# Fitting a minibinder to a DUF4326 protein

How does a small protein grip a surface built largely from loops? This site on a DUF4326 domain-containing protein from Pseudomonadota mixes charged arginines, exposed backbone and hydrophobic side chains. A binder must cover the greasy parts while giving new partners to any polar groups it shields from water. All structures and binding outcomes here are computed predictions, with nothing measured at the bench.

Target sequence: MTAPVRLQLSRRRGFDLQAHSRSLNGLAAVVVARPGRWGNPFRIGVDGDRATCVARFAARLEAQPHALDLTVLRGRNLACWCSLDGPCHADVLLARANA

Starting binder, 81 residues: SFEEELDEIIELAFEDPDEGTTKFANLIINASEEEFEIIEKKLLEKLEEYKSSESKKKRKQIEELLMFLKAFMKPNPEYHF

Predicted starting complex, target first:
Amino acid sequence: MTAPVRLQLSRRRGFDLQAHSRSLNGLAAVVVARPGRWGNPFRIGVDGDRATCVARFAARLEAQPHALDLTVLRGRNLACWCSLDGPCHADVLLARANA
Amino acid sequence: SFEEELDEIIELAFEDPDEGTTKFANLIINASEEEFEIIEKKLLEKLEEYKSSESKKKRKQIEELLMFLKAFMKPNPEYHF
């Protein structure tokens, strides 16, 4: 079985999120970007840079492990607008949901 | 049809917000500008329909879908993550 991965959302013509997700590893995708409930509540420029906001998200989830029900995310690829080259709270969600 | 699928997704969002929002995101990631206008119009009509206090939960769900629509129309990776 393949491990779930992070995906980048795209508005480019022809992009089909679920088709893209399944072509990579057979898994369906869930959007974890704001304004959804899995979005990162920490804001770049207010709460730190991107890496800091992601670290704060991770710390909050560690401190309150049951504040967010992650069972629906288990075994699914997680999509956000963040560049795949940089940090994203989706990486934190992937690790926690599939632990 | 597109509008039938949209209606089904909105009803699902009332029953199961996580699954409904997921299907809504799948619908709008590929939407044309014309389809965004159709979706926005329907959501605003629903918001007007659910003005009463008895419909507060449905109103909040419609407001959330409108926020998703705006985010997908003009994504900002520094804000929409």
């Amino acid at each position: 079985m393949t491990a779930p991965v992070r995906l980048q959302l795209s508005r480019r013509r022809g992009f089909d999120l679920q088709a893209h997700s399944r072509s990579l590893n057979g898994l369906a995708a869930v959007v974890v970007a704001r304004p959804g409930r899995w979005g990162n509540p920490f804001r770049i420029g207010v709460d730190g840079d991107r890496a800091t906001c992601v670290a704060r998200f991770a710390a909050r989830l560690e401190a309150q492990p049951h504040a967010l029900d992650l069972t629906v995310l288990r075994g699914r690829n997680l999509a956000c607008w963040c560049s795949l080259d940089g940090p994203c709270h989706a990486d934190v969600l992937l690790a926690r949901a599939n632990a | 049809s597109f509008e039938e699928e949209l209606d089904e997704i909105i009803e699902l969002a009332f029953e199961d917000p996580d699954e409904g929002t997921t299907k809504f995101a799948n619908l709008i990631i590929n939407a044309s500008e014309e389809e965004f206008e159709i979706i926005e119009k329907k959501l605003l009509e629903k918001l007007e329909e659910y003005k009463s206090s008895e419909s507060k939960k449905k109103r909040k769900q419609i407001e959330e879908l409108l926020m998703f629509l705006k985010a997908f129309m003009k994504p900002n990776p520094e804000y929409h993550f």

The binder's second helix lies against target Phe15 and Val31, its fourth meets target Pro35 and Trp81, and its C-terminal tail reaches target Asn40 and Cys82. Each variant is made from the best design so far, called the template.

## I28V and E78K

Binder Ile28, in the second helix, grazes target Arg11, while Glu78 in the tail brushes target Ile44 and Arg50. It would seem that these replacements leave predicted affinity much lower. The variant cannot be placed reliably and is dropped. Lysine might repel target Arg50, but its effect cannot be separated from that of the valine.

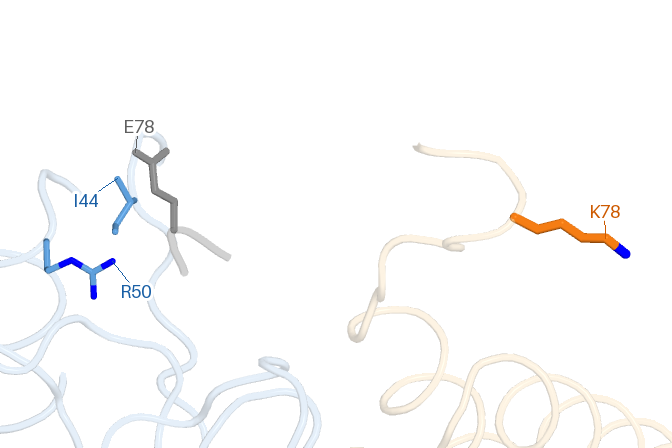
E78K overlaid on the template's pose, with the old side chain gray, the new one orange, and target Ile44 and Arg50 blue. The close-ups each come from a single predicted structure, whose polar contacts are dashed; the text counts only contacts that most of the models share.

## F68A and F81W

Binder Phe68, in the fourth helix, rests on target Pro35 and Gly36. The terminal Phe81 sits among target Asn40, Ile44, Cys82 and His89. This pair enters as a large predicted regression from the template, with no trustworthy bound structure. Alanine may leave a gap, or tryptophan may crowd the terminal site.

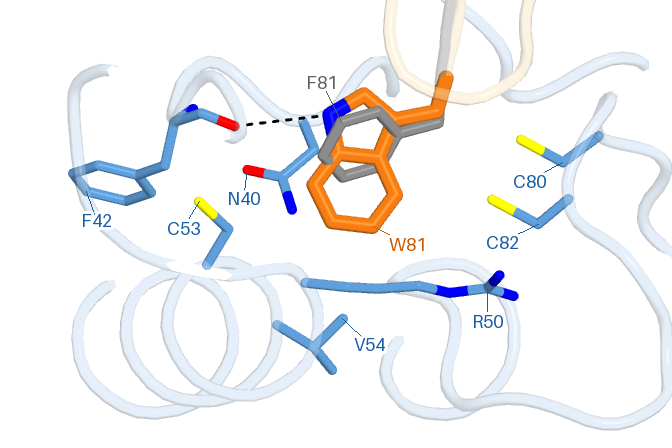
F81W amid target Asn40, Phe42, Val54 and Cys82.

## D18L and N30E

In the second helix, binder Asp18 forms a salt bridge with target Arg37, and binder Asn30 hydrogen-bonds to the backbone of target Phe15. The way I see it, the prediction is a heavy loss for binding. The new contacts are uncertain, but leucine cannot form a salt bridge, and glutamate lacks asparagine's hydrogen-bond donor. Either could matter.

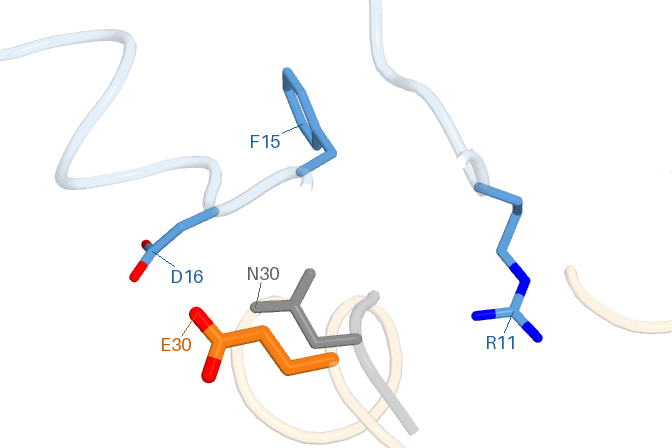
N30E overlaid on the template's pose, near target Arg11, Phe15 and Asp16.

## P77E

In the tail, binder Pro77 lies against target Trp81, and its backbone hydrogen-bonds to target Arg50. The P77E variant is predicted to bind far less tightly than the template. No dependable arrangement emerges. Proline restricts backbone rotation, so its removal may cost the tail a useful shape.

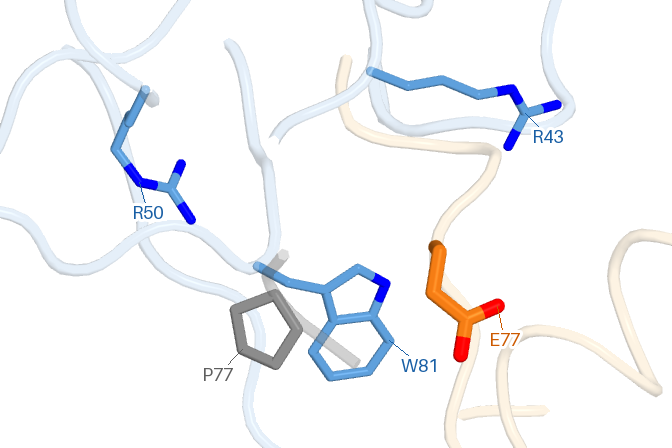
P77E overlaid on the template's pose, with target Arg43, Arg50 and Trp81.

## P75G and H80E

Binder Pro75 leans on target Arg11 and Trp81, while His80, further along the tail, only skims target Arg34, Trp81 and their neighbours. On assessment, the variant is predicted to underperform the template. Its placement is unresolved. Glycine could loosen the tail, and this pairing says little about glutamate alone.

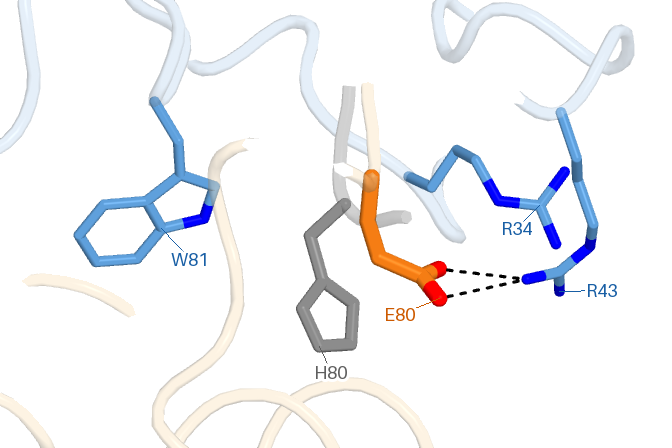
H80E beside target Arg34, Arg43 and Trp81.

## F72W and E78V

Binder Phe72, in the fourth helix, contacts target Trp81 and makes a backbone hydrogen bond to target Arg11. Binder Glu78 has only glancing contacts. The pair would seem to leave computed affinity far lower, so the starting design remains the template. Without a reliable structure, crowding by the larger ring is only a guess, and valine may also suit the tail poorly.

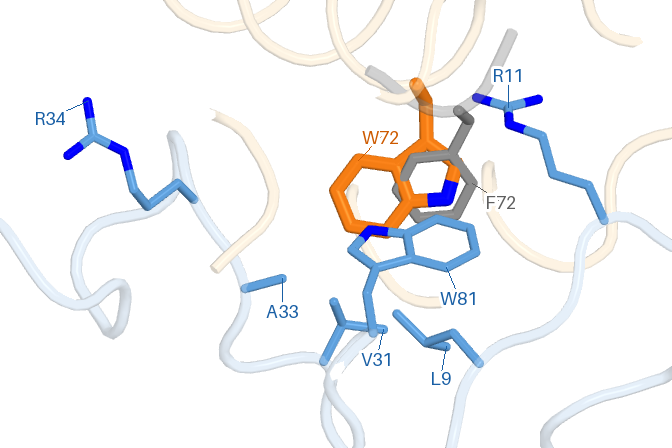
F72W among target Leu9, Arg11, Val31 and Trp81.

## A25L and F81Q

Binder Ala25, in the second helix, touches only target Val31. Binder Phe81 supplements its ring contacts with backbone hydrogen bonds to target Arg34 and Asn40. This entry is a predicted improvement, and both replacements join the template.

Binder Leu25 reaches target Leu9 and Trp81 as well as Val31. Binder Gln81 keeps the backbone bonds and adds a side-chain hydrogen bond to target Asn40. Elsewhere, binder Asp18 and Thr22 gain hydrogen bonds to target Trp38 and Val31, respectively, while some contacts with target Arg11 disappear. Fuller hydrophobic packing, a better polar match at the terminus, or both could explain the gain.

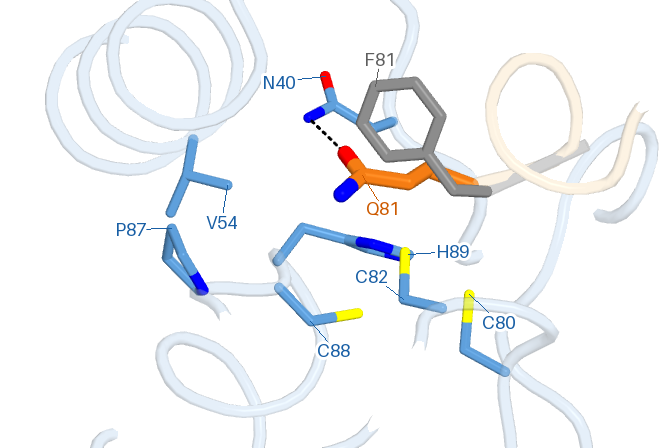
F81Q amid target Asn40, Cys82, Pro87 and His89.

## E78A

Binder Glu78 now only brushes target Ile44. As I read the prediction, trimming it to alanine is a gain for binding, and the replacement is kept.

The backbone of binder Ala78 hydrogen-bonds to that of target Ile44. Binder Tyr79 settles against target Arg34 and Arg43, and binder Gln81 bonds to the backbone of target Pro87. This lone replacement earns the credit, probably because a small side chain lets the tail seat more closely.

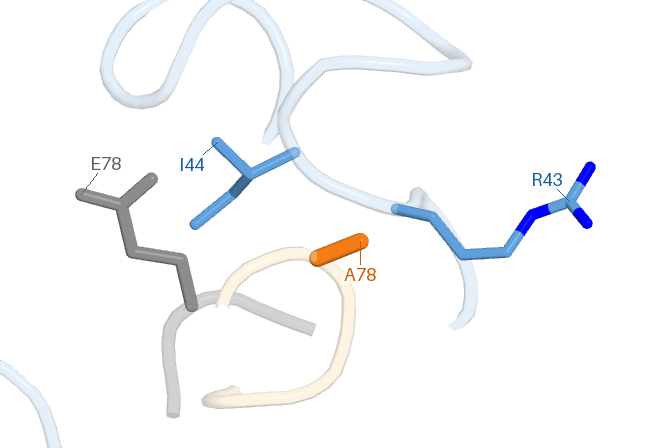
E78A near target Arg43 and Ile44, with the old binder overlaid on the new pose.

## M67Y and Q81H

Binder Met67, in the fourth helix, touches target Pro35. Binder Gln81 hydrogen-bonds with target Arg34, Asn40, Pro87 and His89. The resulting complex is expected to hold much less tightly than the template's.

Binder Tyr67 still meets target Pro35, but binder His81 loses the hydrogen bonds and retains only packing against target Ile44 and Cys82. A new bond from binder His80 to target Arg11 apparently cannot compensate. The broken terminal network is the likelier cause, although tyrosine may contribute.

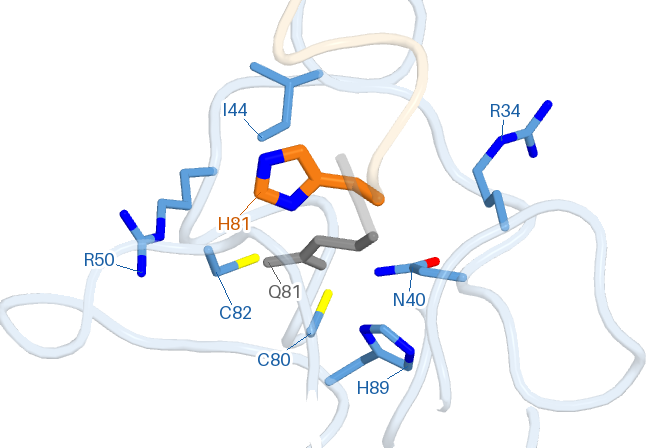
Q81H with target Arg34, Asn40, Ile44 and Cys82.

## N26H and F68W

Binder Asn26, in the second helix, hydrogen-bonds to the backbone of target Phe15 and Leu17. Binder Phe68 covers target Arg34, Pro35 and Gly36. Assessed together, these replacements fall far short of the template in predicted binding. No credible placement results. Both add bulk close to target backbone, where there may be little spare room.

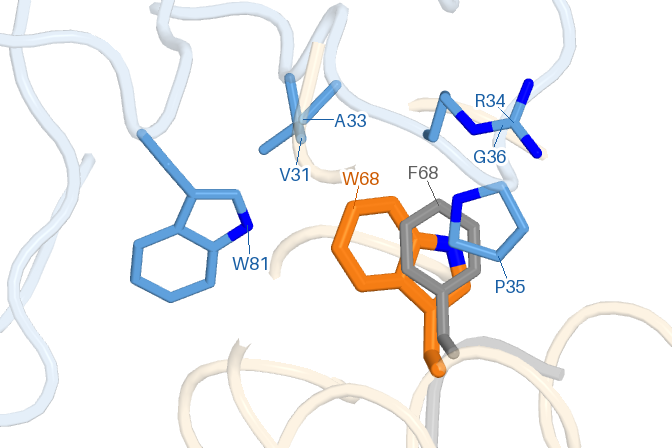
F68W beside target Arg34, Pro35, Gly36 and Trp81.

## F68Q and A78V

Binder Phe68 lies on the target's Pro35 loop, and binder Ala78 pairs with the backbone of target Ile44. It would seem that replacing both leaves modelled affinity much lower. The contacts cannot be read with confidence. Glutamine gives up a flat hydrophobic face, and branched valine might hinder the tail's approach.

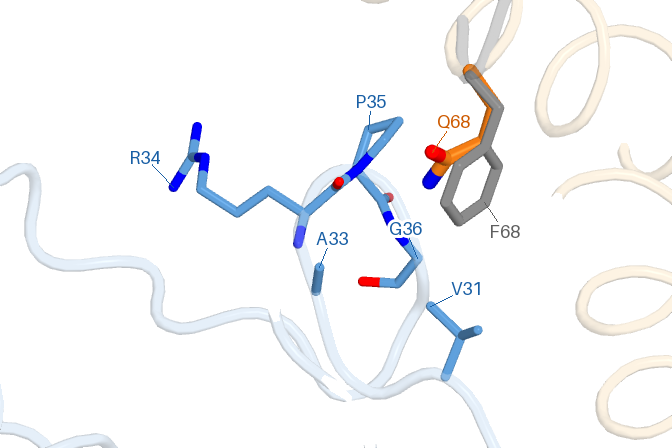
F68Q overlaid on the template's pose, near target Arg34, Pro35 and Gly36.

## L25S and I29V

Binder Leu25 contacts target Leu9, Val31 and Trp81. One helical turn along, binder Ile29 meets target Arg11, Phe15 and Trp81. This pair goes down as a steep predicted regression, and the template stands. The bound geometry is uncertain, but both replacements remove nonpolar surface from the same helix face, plausibly weakening its grip.

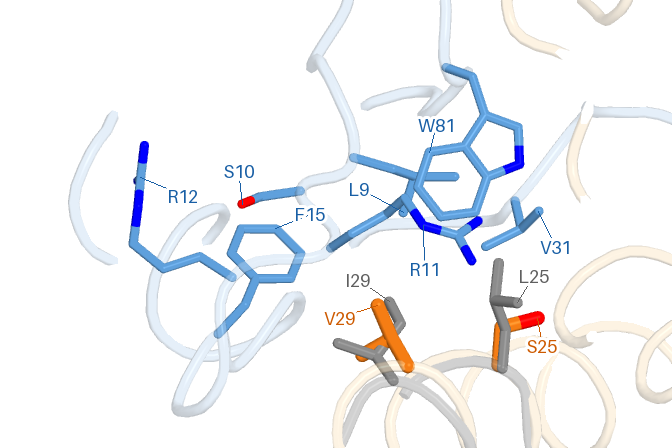
L25S and I29V overlaid on the template's pose, with target Leu9, Phe15, Val31 and Trp81.

## A31S and H80E

Binder Ala31, in the loop after the second helix, has no lasting target contact, while binder His80 rests on target Trp81. To my eye, the pair is a predicted gain for binding, and both replacements carry forward.

Binder Glu80 forms a salt bridge with target Arg50 and lies against target Trp81 and Cys82. Binder Ser31 merely grazes target Arg13. Charge pairing is the more persuasive explanation, though it is not isolated. H80E fares worse alongside P75G on the earlier template, which suggests that its companion or its context matters.

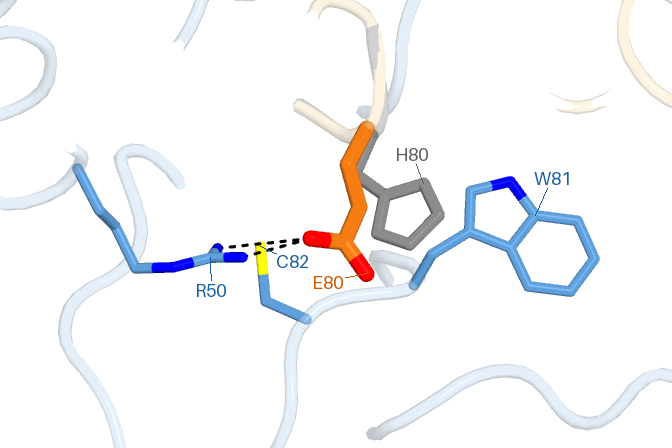
H80E with target Arg50, Trp81 and Cys82.

## P17A and P77E

Binder Pro17, in the second helix, makes no consistent target contact, and binder Pro77 now just skims target Ile44. This variant is predicted to bind less tightly than the template and is set aside.

Binder Glu77 gains a salt bridge to target Arg50 and packing against target Ile44, yet binder Gln81 loses its bond to target Pro87. These contacts do not readily explain the decline. Both variants containing P77E lose ground, so proline's stiffness may be worth more than another charge pair.

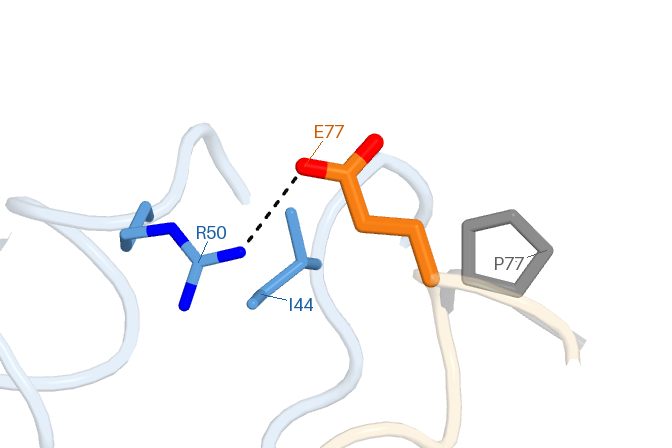
P77E near target Ile44 and Arg50.

## L25V and E49K

Binder Leu25 spans target Leu9, Val31 and Trp81, whereas Glu49, in the binder's third helix, has no regular target partner. Once assessed, the variant is predicted to outperform the template and takes its place.

Binder Val25 touches only target Val31, and binder Thr22 picks up target Val30. The contacts offer no clear explanation. Valine might let the helix settle differently, or the charge reversal might act indirectly.

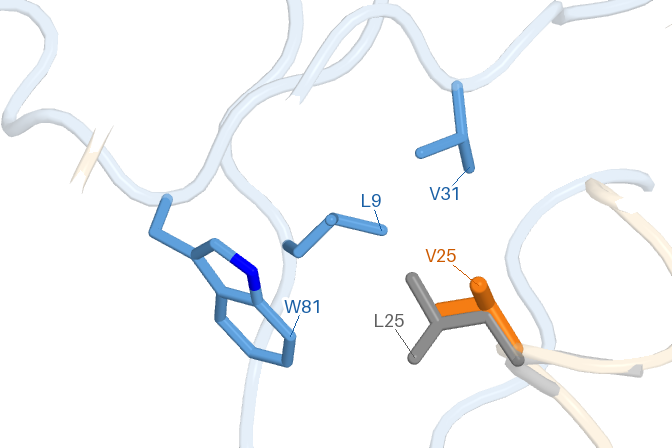
L25V beside target Leu9, Val31 and Trp81.

## E64N and F68I

In the fourth helix, binder Glu64 touches target Gly36, and binder Phe68 spreads across target Arg34, Pro35 and Gly36. The way I see it, this pair is a predicted loss for binding, and neither replacement is kept.

Binder Asn64 scarcely reaches target Pro35, and that proline is the only contact left to binder Ile68. Thinner coverage of the loop is the likely cost.

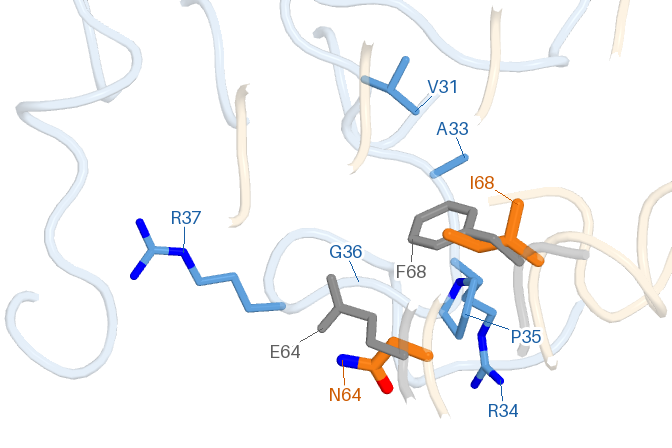
E64N and F68I along target Arg34, Pro35, Gly36 and Arg37.

## What this target wants from a binder

The best design carries A25V, A31S, E49K, E78A, H80E and F81Q relative to the start. Its predicted binding is far better, and its interface is modelled with confidence.

Final sequence: SFEEELDEIIELAFEDPDEGTTKFVNLIINSSEEEFEIIEKKLLEKLEKYKSSESKKKRKQIEELLMFLKAFMKPNPAYEQ

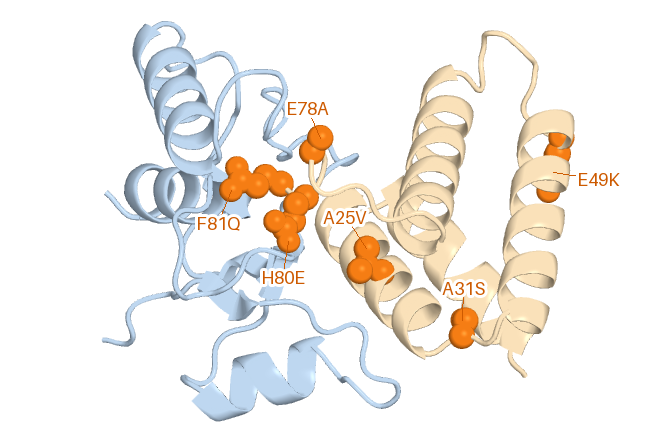
The final complex, with the target pale blue, the binder pale orange and side chains that differ from the start as orange spheres.

On the binder's second helix, the predictions favor aliphatic side chains at positions 25 and 29, together covering target Val31, Phe15 and Trp81. Around them, binder Asp18 pairs with target Arg37, while binder Thr22, Asn26 and Asn30 hydrogen-bond to target backbone. On the fourth helix, they favor phenylalanine at 68, over the target's Pro35 loop, and at 72, against target Trp81. Every variant replacing either ring fares worse, though always with a second replacement present.

In the binder's tail, the favored pattern is proline at 75 and 77, a small residue at 78 to allow backbone pairing, an acid at 80 facing target Arg50, and glutamine at 81 for its hydrogen bonds. The predictions argue against loosening this tail, trading its glutamine for histidine, or making the hydrophobic helix contacts polar. Only P77E and E78A are tested alone, so keeping position 77 rigid and position 78 small has the most direct support.